# A nanobody against a Clostridia flavodoxin family protein

A valine in a β-strand stands out at this site, because it offers its backbone to the nanobody's CDR3 for hydrogen bonding. The target is a flavodoxin family protein from a Clostridia bacterium, possibly one domain of it. All structures and effects here come from computation, not experiment.

Target: MKRVIAFVGSPQRYGNTAALVEEAAKGAKDAGAEVKVYYLNELDFKSCQSCLTCRQKPECGQQDDLTPIYDEIAQADAIIIGSPVYMWQVSSQVKKLFDRFYVLTDANLKPRFGIKNTLMIYSQANPNPDRHKAYFEYTAKMLASLFGLNVVDTLIASAAISPDTAKSNQCLMVQAFTAGRQLVS

Starting nanobody: QVQLVESGGGLVQAGGSLRLSCAASGRTSSILTVGWFRQAPGKEREFVAAILWIRPKSYYADSVKGRFTISRDNAKNTVYLQMNSLKPEDTAVYYCAASVYSDLKNTGEEYYDYWGQGTQVTVSS

This is the structural model for those sequences.
């Protein structure tokens, strides 16, 4: 049985990012995966504190809500990460998570826990899906090289100006479900 | 699969106390949230309380806040609902439910993946 860990990086519980991550998670479950969905806004964790403990051993020096999740990421077969585009990048919640992923990188800046197929989901107000393409591509490259998070698909909800935009777009919802199924196939 | 078994229901006089238990078995490693719901005769099932699996963070419906306490025994894979100062309007079938979502404030039934069979609580005047 494949294991999937999903992260919702939006503070909007009923918004576009949550809807798409939840739909992709349903697709992975439909394909027989064991899925967990974490809402970053509900987790208590600080940003990286530069303590460098993870340079000496494969664990973070901070003991918080991420502590058991690191073990789950290490054992996961696939990852789903959803974020709104805030200020041209991922949300601050997702950026905090990425900074805390330094523990997933060894002393030679290589992944400690192997390769994990990853689905990235973005929601953006801009109607042009290519508006942030350079950022999405660079982020995918670095997630793979440093953390072993091999981005196999990127789903973009454009013109997401209301919280119901994604749910009202049946094509996008089918795409999210299908991407989740394919992630573990 | 996850199986949930409730126990501890019964008849109690108004003002009394009762503790419900929910024992989880099977593939419990997938559970992030455990909650309690209740259904009074002729009414829709409603949210009561939930607790996060990672740490003892809890969320309560307004109607039970201050009277009910949800807790977890990690060693036993068991969640408890301590019900104090019981009122006749607390009479219902109480259901344990478990979710793969970490969102405590989502009180909708559709976000809970596994359900117990329920236990009857009757509060008499």
């Amino acid at each position: 049985m494949k294991r999937v860990i999903a992260f919702v990086g939006s503070p909007q519980r009923y918004g576009n990012t949550a809807a798409l991550v939840e739909e992709a998670a349903k697709g992975a479950k439909d394909a027989g995966a064991e899925v967990k969905v974490y809402y970053l806004n509900e987790l208590d964790f600080k940003s990286c504190q530069s303590c460098l403990t993870c340079r000496q051993k494969p664990e973070c020096g901070q003991q918080d809500d991420l502590t058991p999740i690191y073990d789950e990421i290490a054992q996961a077969d696939a990852i789903i990460i959803g974020s709104p585009v805030y200020m041209w990048q991922v949300s601050s919640q997702v950026k905090k998570l990425f900074d805390r992923f330094y523990v997933l990188t060894d002393a030679n800046l290589k992944p400690r826990f192997g390769i994990k197929n990853t689905l990235m989901i973005y929601s953006q107000a801009n109607p042009n899906p290519d508006r942030h393409k350079a950022y999405f591509e660079y982020t995918a490259k670095m997630l793979a090289s440093l953390f072993g998070l091999n981005v196999v698909d990127t789903l973009i909800a454009s013109a997401a100006i209301s919280p119901d935009t994604a749910k009202s777009n049946q094509c996008l919802m089918v795409q999210a479900f299908t991407a989740g199924r394919q992630l573990v196939s | 699969q996850v199986q949930l078994v409730e126990s501890g229901g019964g008849l109690v006089q108004a003002g009394g106390s009762l503790r419900l238990s929910c024992a989880a078995s099977g593939r419990t490693s997938s559970i992030l949230t455990v909650g309690w719901f209740r259904q009074a005769p002729g009414k829709e099932r409603e949210f009561v309380a939930a607790i996060l699996w990672i740490r003892p963070k809890s969320y309560y419906a307004d109607s039970v806040k201050g009277r009910f306490t949800i807790s977890r025994d990690n060693a036993k894979n068991t969640v408890y609902l301590q019900m104090n100062s019981l009122k006749p309007e607390d009479t219902a079938v109480y259901y344990c439910a478990a979710s793969v979502y970490s969102d405590l404030k989502n009180t909708g039934e559709e976000y809970y993946d596994y359900w117990g069979q329920g236990t009857q609580v009757t509060v008499s005047s």

Numbering is sequential along each chain, without an antibody scheme. The binder's CDR3 lies along the target strand around that valine, V37, and reaches loop residue R13 and helix residues E22 and K29. CDR1 meets target E34, K36 and Y38, while CDR2 faces the acidic E42, D44 and D65. Each round makes substitutions in the current lead, initially the starting nanobody.

## CDR3 along the target strand

In round 1, L32A+V100S+Y101N+D103Y is predicted to confer greatly diminished binding, and no reliable pose emerges. In the lead, binder L32 rests on target K36 and Y38, V100 on V35, and Y101 on V37 and Y39, while D103 forms a salt bridge with R13. Shrinking the first three plausibly strips away nonpolar surface just as the charge pair goes, but the effects cannot be separated.

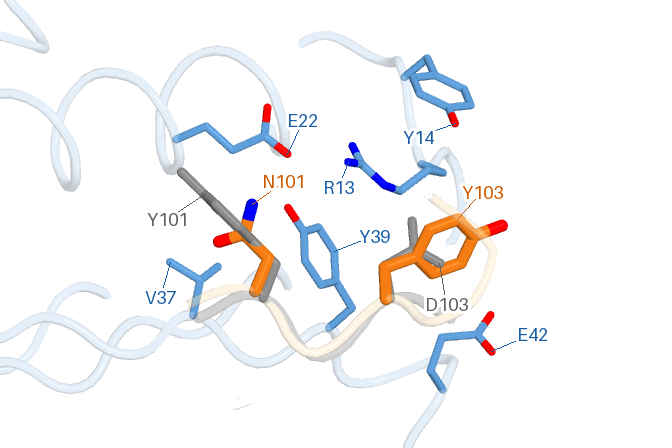
D103Y and Y101N near target R13, V37, Y39 and E42, with old side chains gray, new ones orange and target residues blue. Here and below, any dashes link polar atoms that lie close in one sampled model; the text goes by what most predictions agree on, which may be fewer bonds.

For round 2's V100M+Y101F, we'd expect binding far weaker than the current lead's, with no dependable placement. Binder V100 sits against target V35 and hydrogen-bonds to V37, backbone to backbone. Methionine lacks valine's strand-favoring branch and phenylalanine lacks tyrosine's hydroxyl, so either could unsettle this segment.

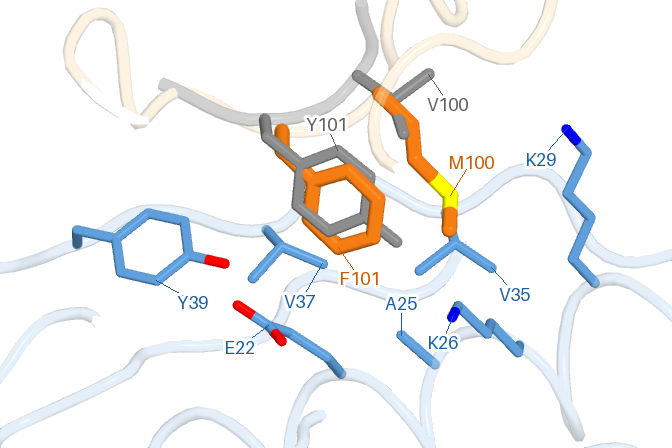
V100M and Y101F beside target V35, V37 and Y39.

In round 3, the binder carrying K105I+D113W shows essentially no change in predicted affinity, so the lead stays. Binder K105 only grazes target Y14 and E42, whereas I105 lies against R13. W113 trades the salt bridge with target K29 for packing on it, and binder Y101 and N106 gain contact with E22 and Y14, respectively. The added packing may offset the lost charge pair.

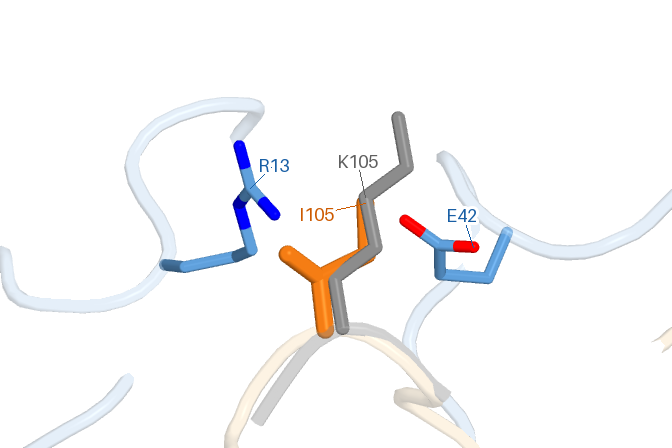
K105I with target R13 and E42.

Round 4's Y101W+D103V form is modelled to grip the target far less tightly and has no settled pose. Tryptophan may be too bulky where binder Y101 meets target V37 and Y39, and valine cannot replace D103's salt bridge with R13.

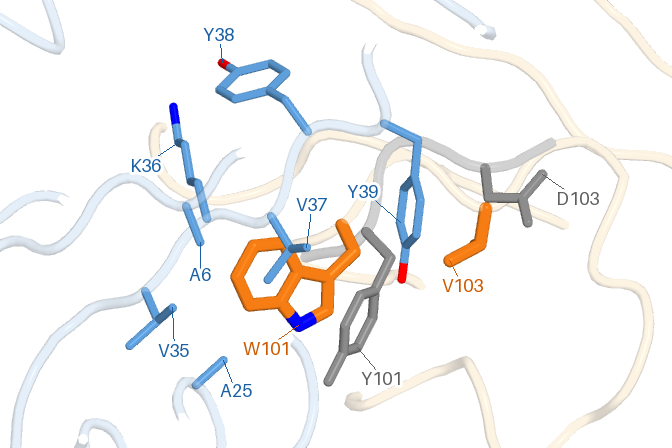
Y101W and D103V, overlaid on the earlier design's pose, near target V35, V37 and Y39.

Round 5 brings S102G+T107V, which outperforms the current lead in predicted binding and replaces it. Binder G102 keeps the backbone bond to target V37 but gives up serine's packing on Y38 and its hydrogen bond to the Y39 backbone. Position 107 has no steady target contact before or after, and binder R55 loses its packing on D65. The contacts do not explain the gain, though glycine may let the loop settle more comfortably.

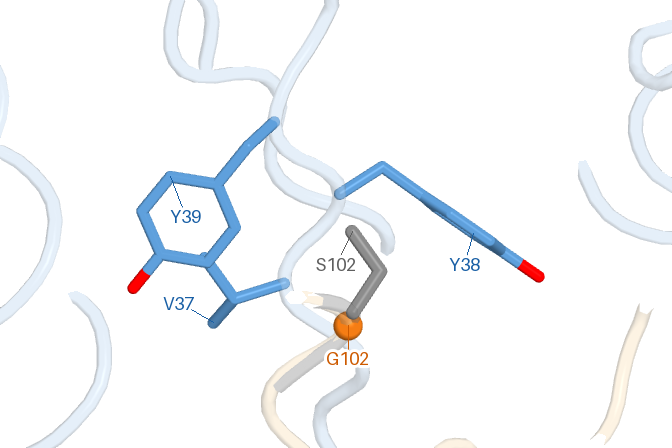
S102G beside target V37, Y38 and Y39.

Round 6 tests L32I+G102N+D103Y+K105D, and computed affinity decreases relative to the current lead. Binder I32 preserves the contacts with target K36 and Y38. N102 reaches Y38 and Y39 but loses the backbone bond to V37. Y103 still touches R13, Y39 and E42, while the salt bridge with R13 passes to D105. The lost strand pairing is a plausible cost, though it is not isolated.

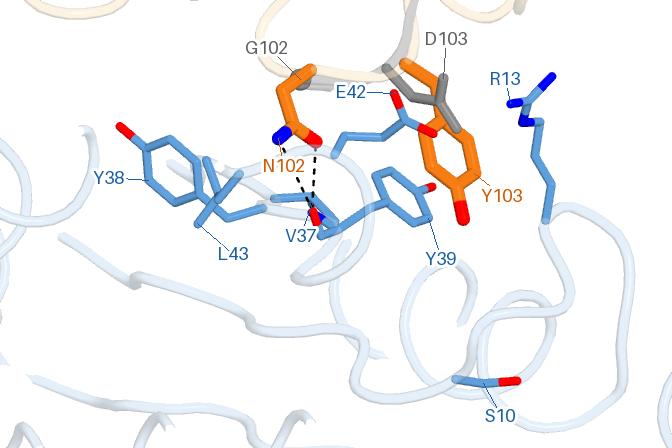
D103Y and G102N among target R13, V37, Y38, Y39 and E42.

## The charged flanks and the R13 loop

In round 7, R55K+Y101F is predicted to weaken binding severely, leaving no credible pose. In the current lead, binder R55 bonds to the backbone of target E42 and forms a salt bridge with D65, while Y101 hydrogen-bonds to K29. Lysine keeps the charge but lacks arginine's broad set of hydrogen-bond donors, and phenylalanine has no hydroxyl to offer K29. Either loss could matter.

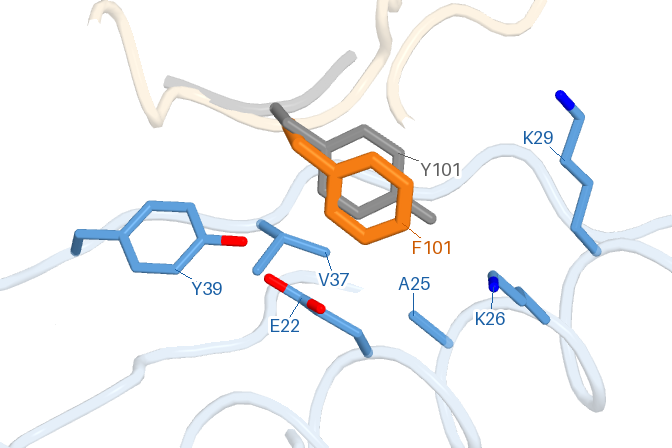
Y101F among target E22, K29, V37 and Y39.

With L32D+D113L in round 8, we'd expect much weaker binding, and the complex cannot be placed with confidence. Aspartate puts a charge where binder L32 covers target K36 and Y38, and leucine removes D113's salt bridge with K29. Round 3 tolerates losing that bridge, which points toward position 32, although leucine may not compensate as tryptophan could.

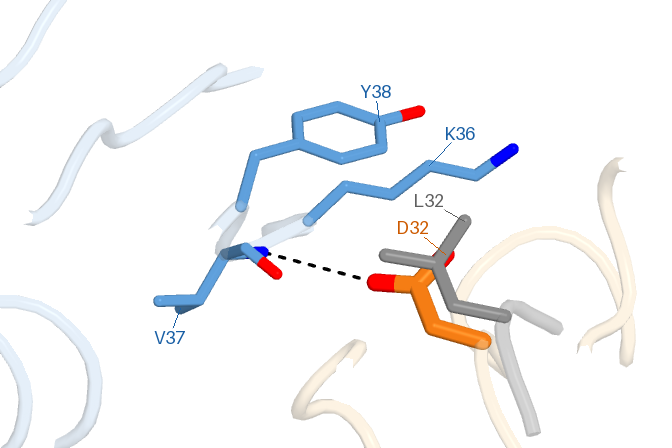
L32D beside target K36, V37 and Y38.

In round 9, the binder carrying D103S+K105F shows a predicted gain in affinity and becomes the current lead. Binder D103 pairs with target R13 but sits close to the like-charged E42. S103 hydrogen-bonds to both, which probably relieves the repulsion. F105 keeps the backbone bond to target Y14 and packs against E42.

Around them, binder L104 gains a backbone bond to E42 and Y111 shifts from E22 to Y14, while K57 loses its salt bridge with E42 and Y101 leaves Y39. The credit belongs to the two substitutions together.

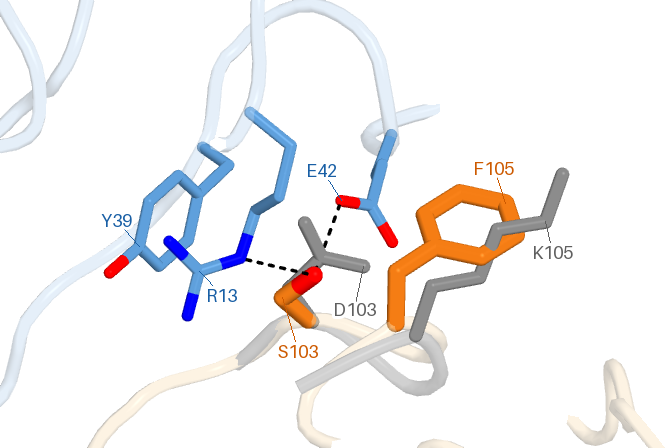
D103S and K105F with target R13, Y39 and E42.

The K57R+Y111F form in round 10 is computed to grip the target about as tightly as the lead, and is not kept. Neither lysine nor arginine at binder position 57 makes steady contact. F111 rests on target Y14 just as tyrosine does, suggesting that the ring is what counts there.

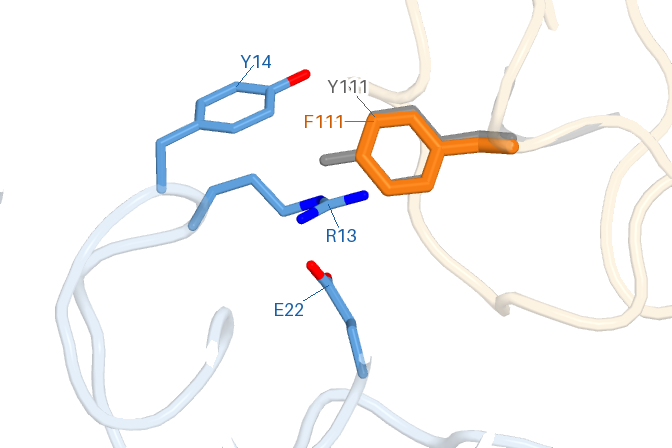
Y111F near target R13, Y14 and E22.

## The CDR3 core and the CDR2 edge

Round 11's Y101G+G102N falls far short of the current lead in predicted binding, with no trustworthy pose. Glycine removes the binder side chain that lies on target E22 and V37 and bonds to K29. Asparagine replaces the glycine paired with V37, a change that also accompanies the loss of that pairing in round 6.

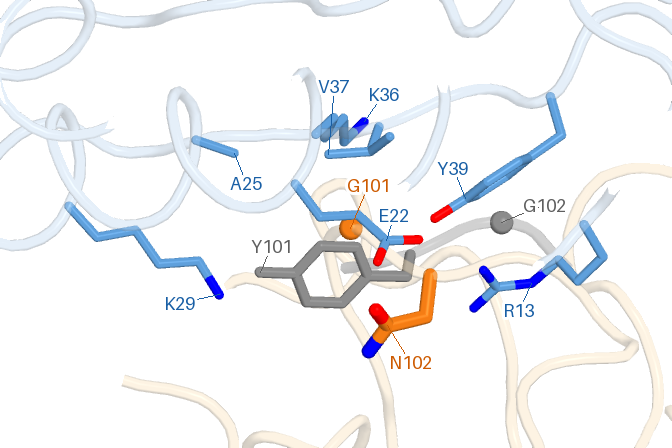
Y101G and G102N, overlaid on the earlier design's pose, near target E22, K29 and V37.

Round 12 combines L52F+I54N+K57R+Y111F, and modelled affinity increases, making this the current lead. Binder F111 now touches target E22 as well as Y14, and V107 gains a backbone bond to Y14. N54 gives up isoleucine's packing on target D65, P68 and I69, while F52 and R57 only brush E42.

Since K57R+Y111F is neutral in round 10, the gain appears to need L52F, I54N or both. Neither adds a direct contact, so they may act through loop positioning.

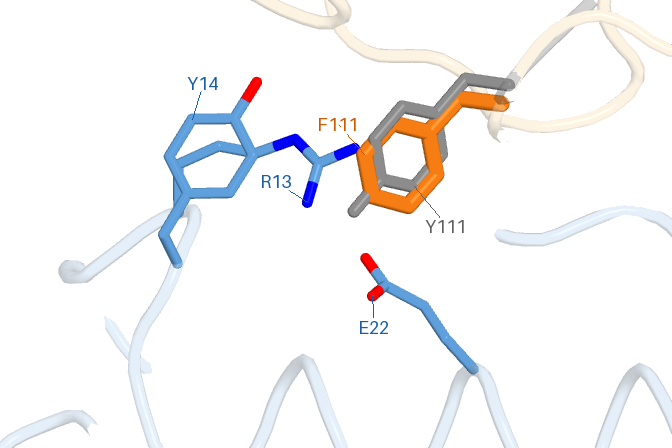
Y111F with target R13, Y14 and E22.

In round 13, R55K+S103I is predicted to confer sharply diminished binding, and no convincing pose is found. Isoleucine cannot reproduce binder S103's hydrogen bonds to target R13 and E42. Lysine may also fail to span the E42 backbone and D65 as R55 does, so both substitutions disturb the area around E42.

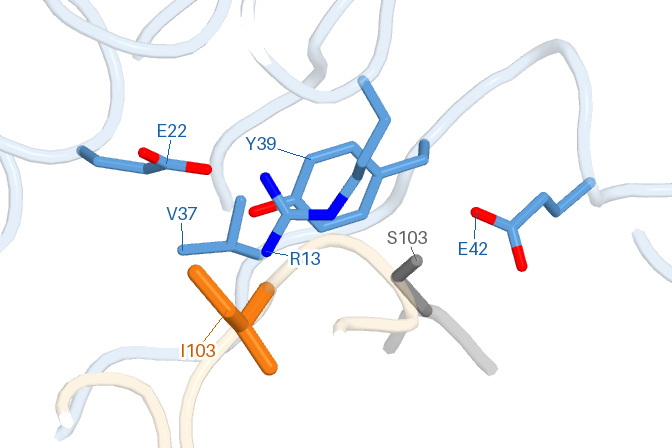
S103I, overlaid on the earlier design's pose, near target R13, Y39 and E42.

For round 14's Y101W+D113E, we'd expect binding well below the lead's, with no reliable placement. Binder Y101 and D113 both engage target K29, by hydrogen bond and salt bridge respectively. A larger ring and a longer acid may each be out of register with that lysine, even though the charge is preserved.

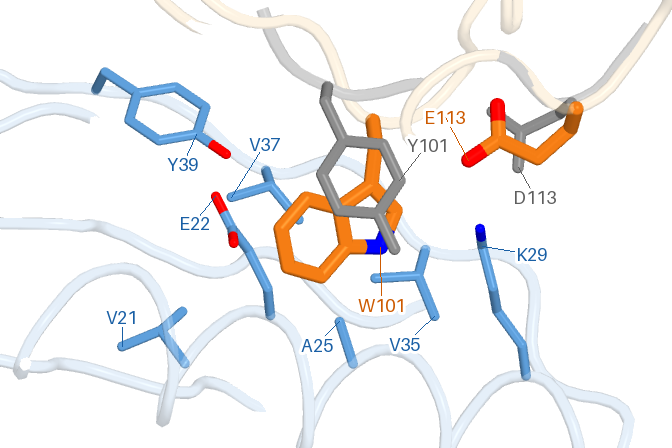
Y101W and D113E, overlaid on the earlier design's pose, near target E22, K29 and V37.

In round 15, the binder carrying Y101H+G102D shows a large predicted loss of affinity and no well-defined pose. Histidine is shorter and more polar than tyrosine, so it may not both cover target V37 and reach K29. Aspartate adds bulk and charge where binder G102 pairs with the strand.

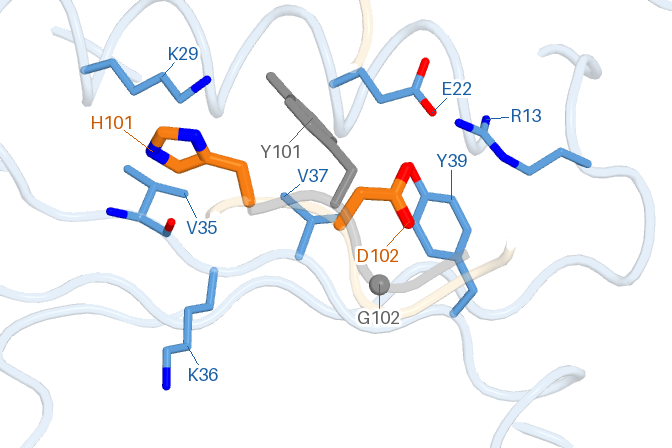
Y101H and G102D, overlaid on the earlier design's pose, near target E22, K29 and V37.

Round 16's Y101F+G102S+L104G+F105Y form is expected to hold the target far more loosely, and its placement is uncertain. It removes the hydroxyl facing target K29 and restores the starting serine at 102. Binder L104 and F105 bond through their backbones to target E42 and Y14, and a flexible glycine could loosen that arrangement. No single cause can be assigned.

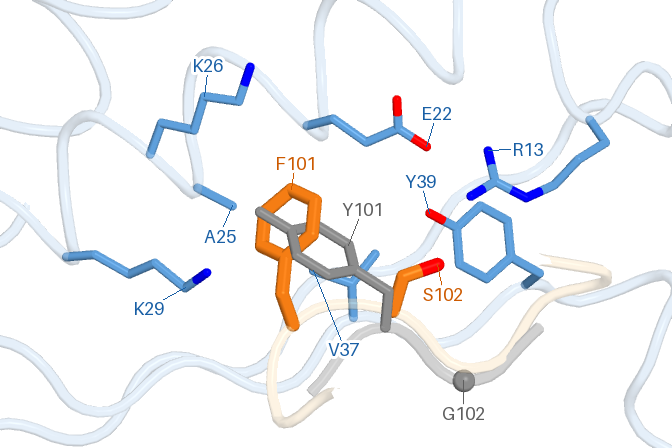
Y101F and G102S, overlaid on the earlier design's pose, near target K29, V37 and Y39.

## The CDR1 and CDR2 contacts

Round 17 introduces S29E+R55Y, which badly underperforms the current lead in predicted binding and yields no dependable pose. Tyrosine cannot supply binder R55's salt bridge with target D65. Binder S29 makes a backbone bond to K36, and glutamate there would bring a negative charge toward a strand that also carries E34.

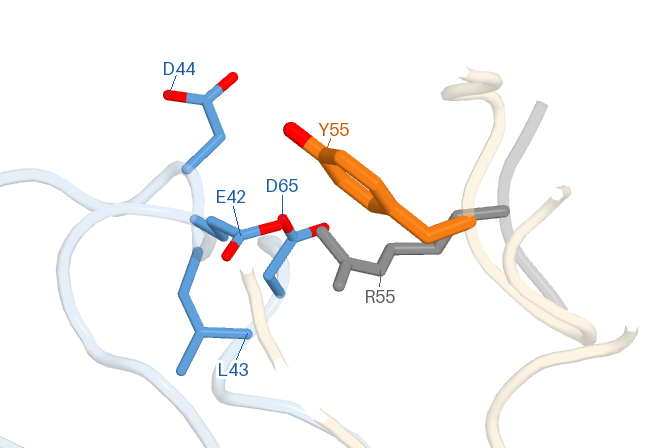
R55Y, overlaid on the earlier design's pose, near target E42, D44 and D65.

With S30T+L32R+Y101W+F111I in round 18, computed affinity drops steeply and the pose is unresolved. Binder S30 makes only glancing contact with target E34 and K36, so the other substitutions are likelier causes. R32 puts a positive charge beside target K36, W101 enlarges the ring next to V37, and I111 removes the ring lying on Y14 and E22.

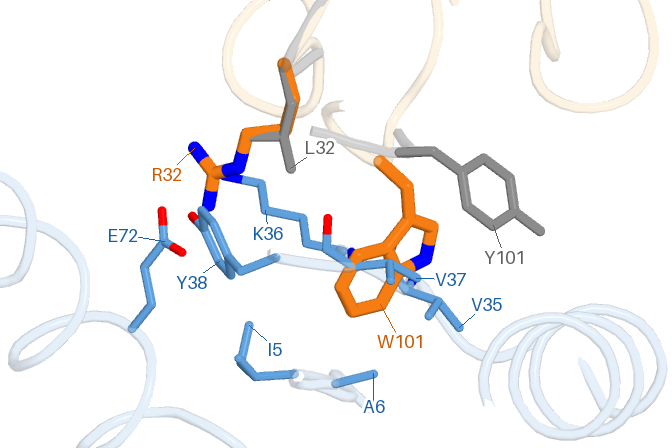
Y101W and L32R, overlaid on the earlier design's pose, near target K36, V37 and Y38.

## What the target favors

The best design is the lead from round 12, which carries L52F+I54N+K57R+S102G+D103S+K105F+T107V+Y111F. It is predicted to bind far better than the starting nanobody, and its interface is modelled with confidence.

Final nanobody: QVQLVESGGGLVQAGGSLRLSCAASGRTSSILTVGWFRQAPGKEREFVAAIFWNRPRSYYADSVKGRFTISRDNAKNTVYLQMNSLKPEDTAVYYCAASVYGSLFNVGEEFYDYWGQGTQVTVSS

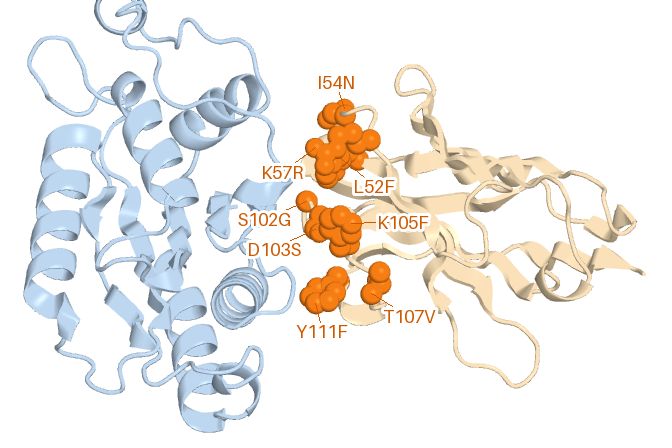
The whole final complex, with the target pale blue, the binder pale orange and side chains that differ from the start as orange spheres.

The predictions favor a CDR3 that pairs backbone to backbone with target V37, through a valine at binder position 100 and a glycine at 102. Between them, tyrosine at 101 offers a ring to target E22 and V37 and a hydroxyl to K29. Every variant replacing it loses a reliable pose, though each also carries other substitutions.

Between the oppositely charged target R13 and E42, the models favor a small, neutral hydrogen-bonding residue, serine at 103, together with phenylalanine at 105. Backbone bonds from binder 104, 105 and 107 tie the loop to E42 and Y14. An aromatic ring at 111 covers Y14 and E22 and appears not to need a hydroxyl.

On the flanks, the predictions favor leucine at binder 32 against target K36 and Y38, and arginine at 55 between the E42 backbone and D65. Aspartate at 113 pairs with K29, though tryptophan is tolerated there alongside K105I, and the packing at 54 appears dispensable. On the same computed evidence, which comes entirely from combined substitutions, the changes to avoid are replacing Y101 or R55, enlarging G102, and placing a charge at 32 or a hydrophobic side chain at 103.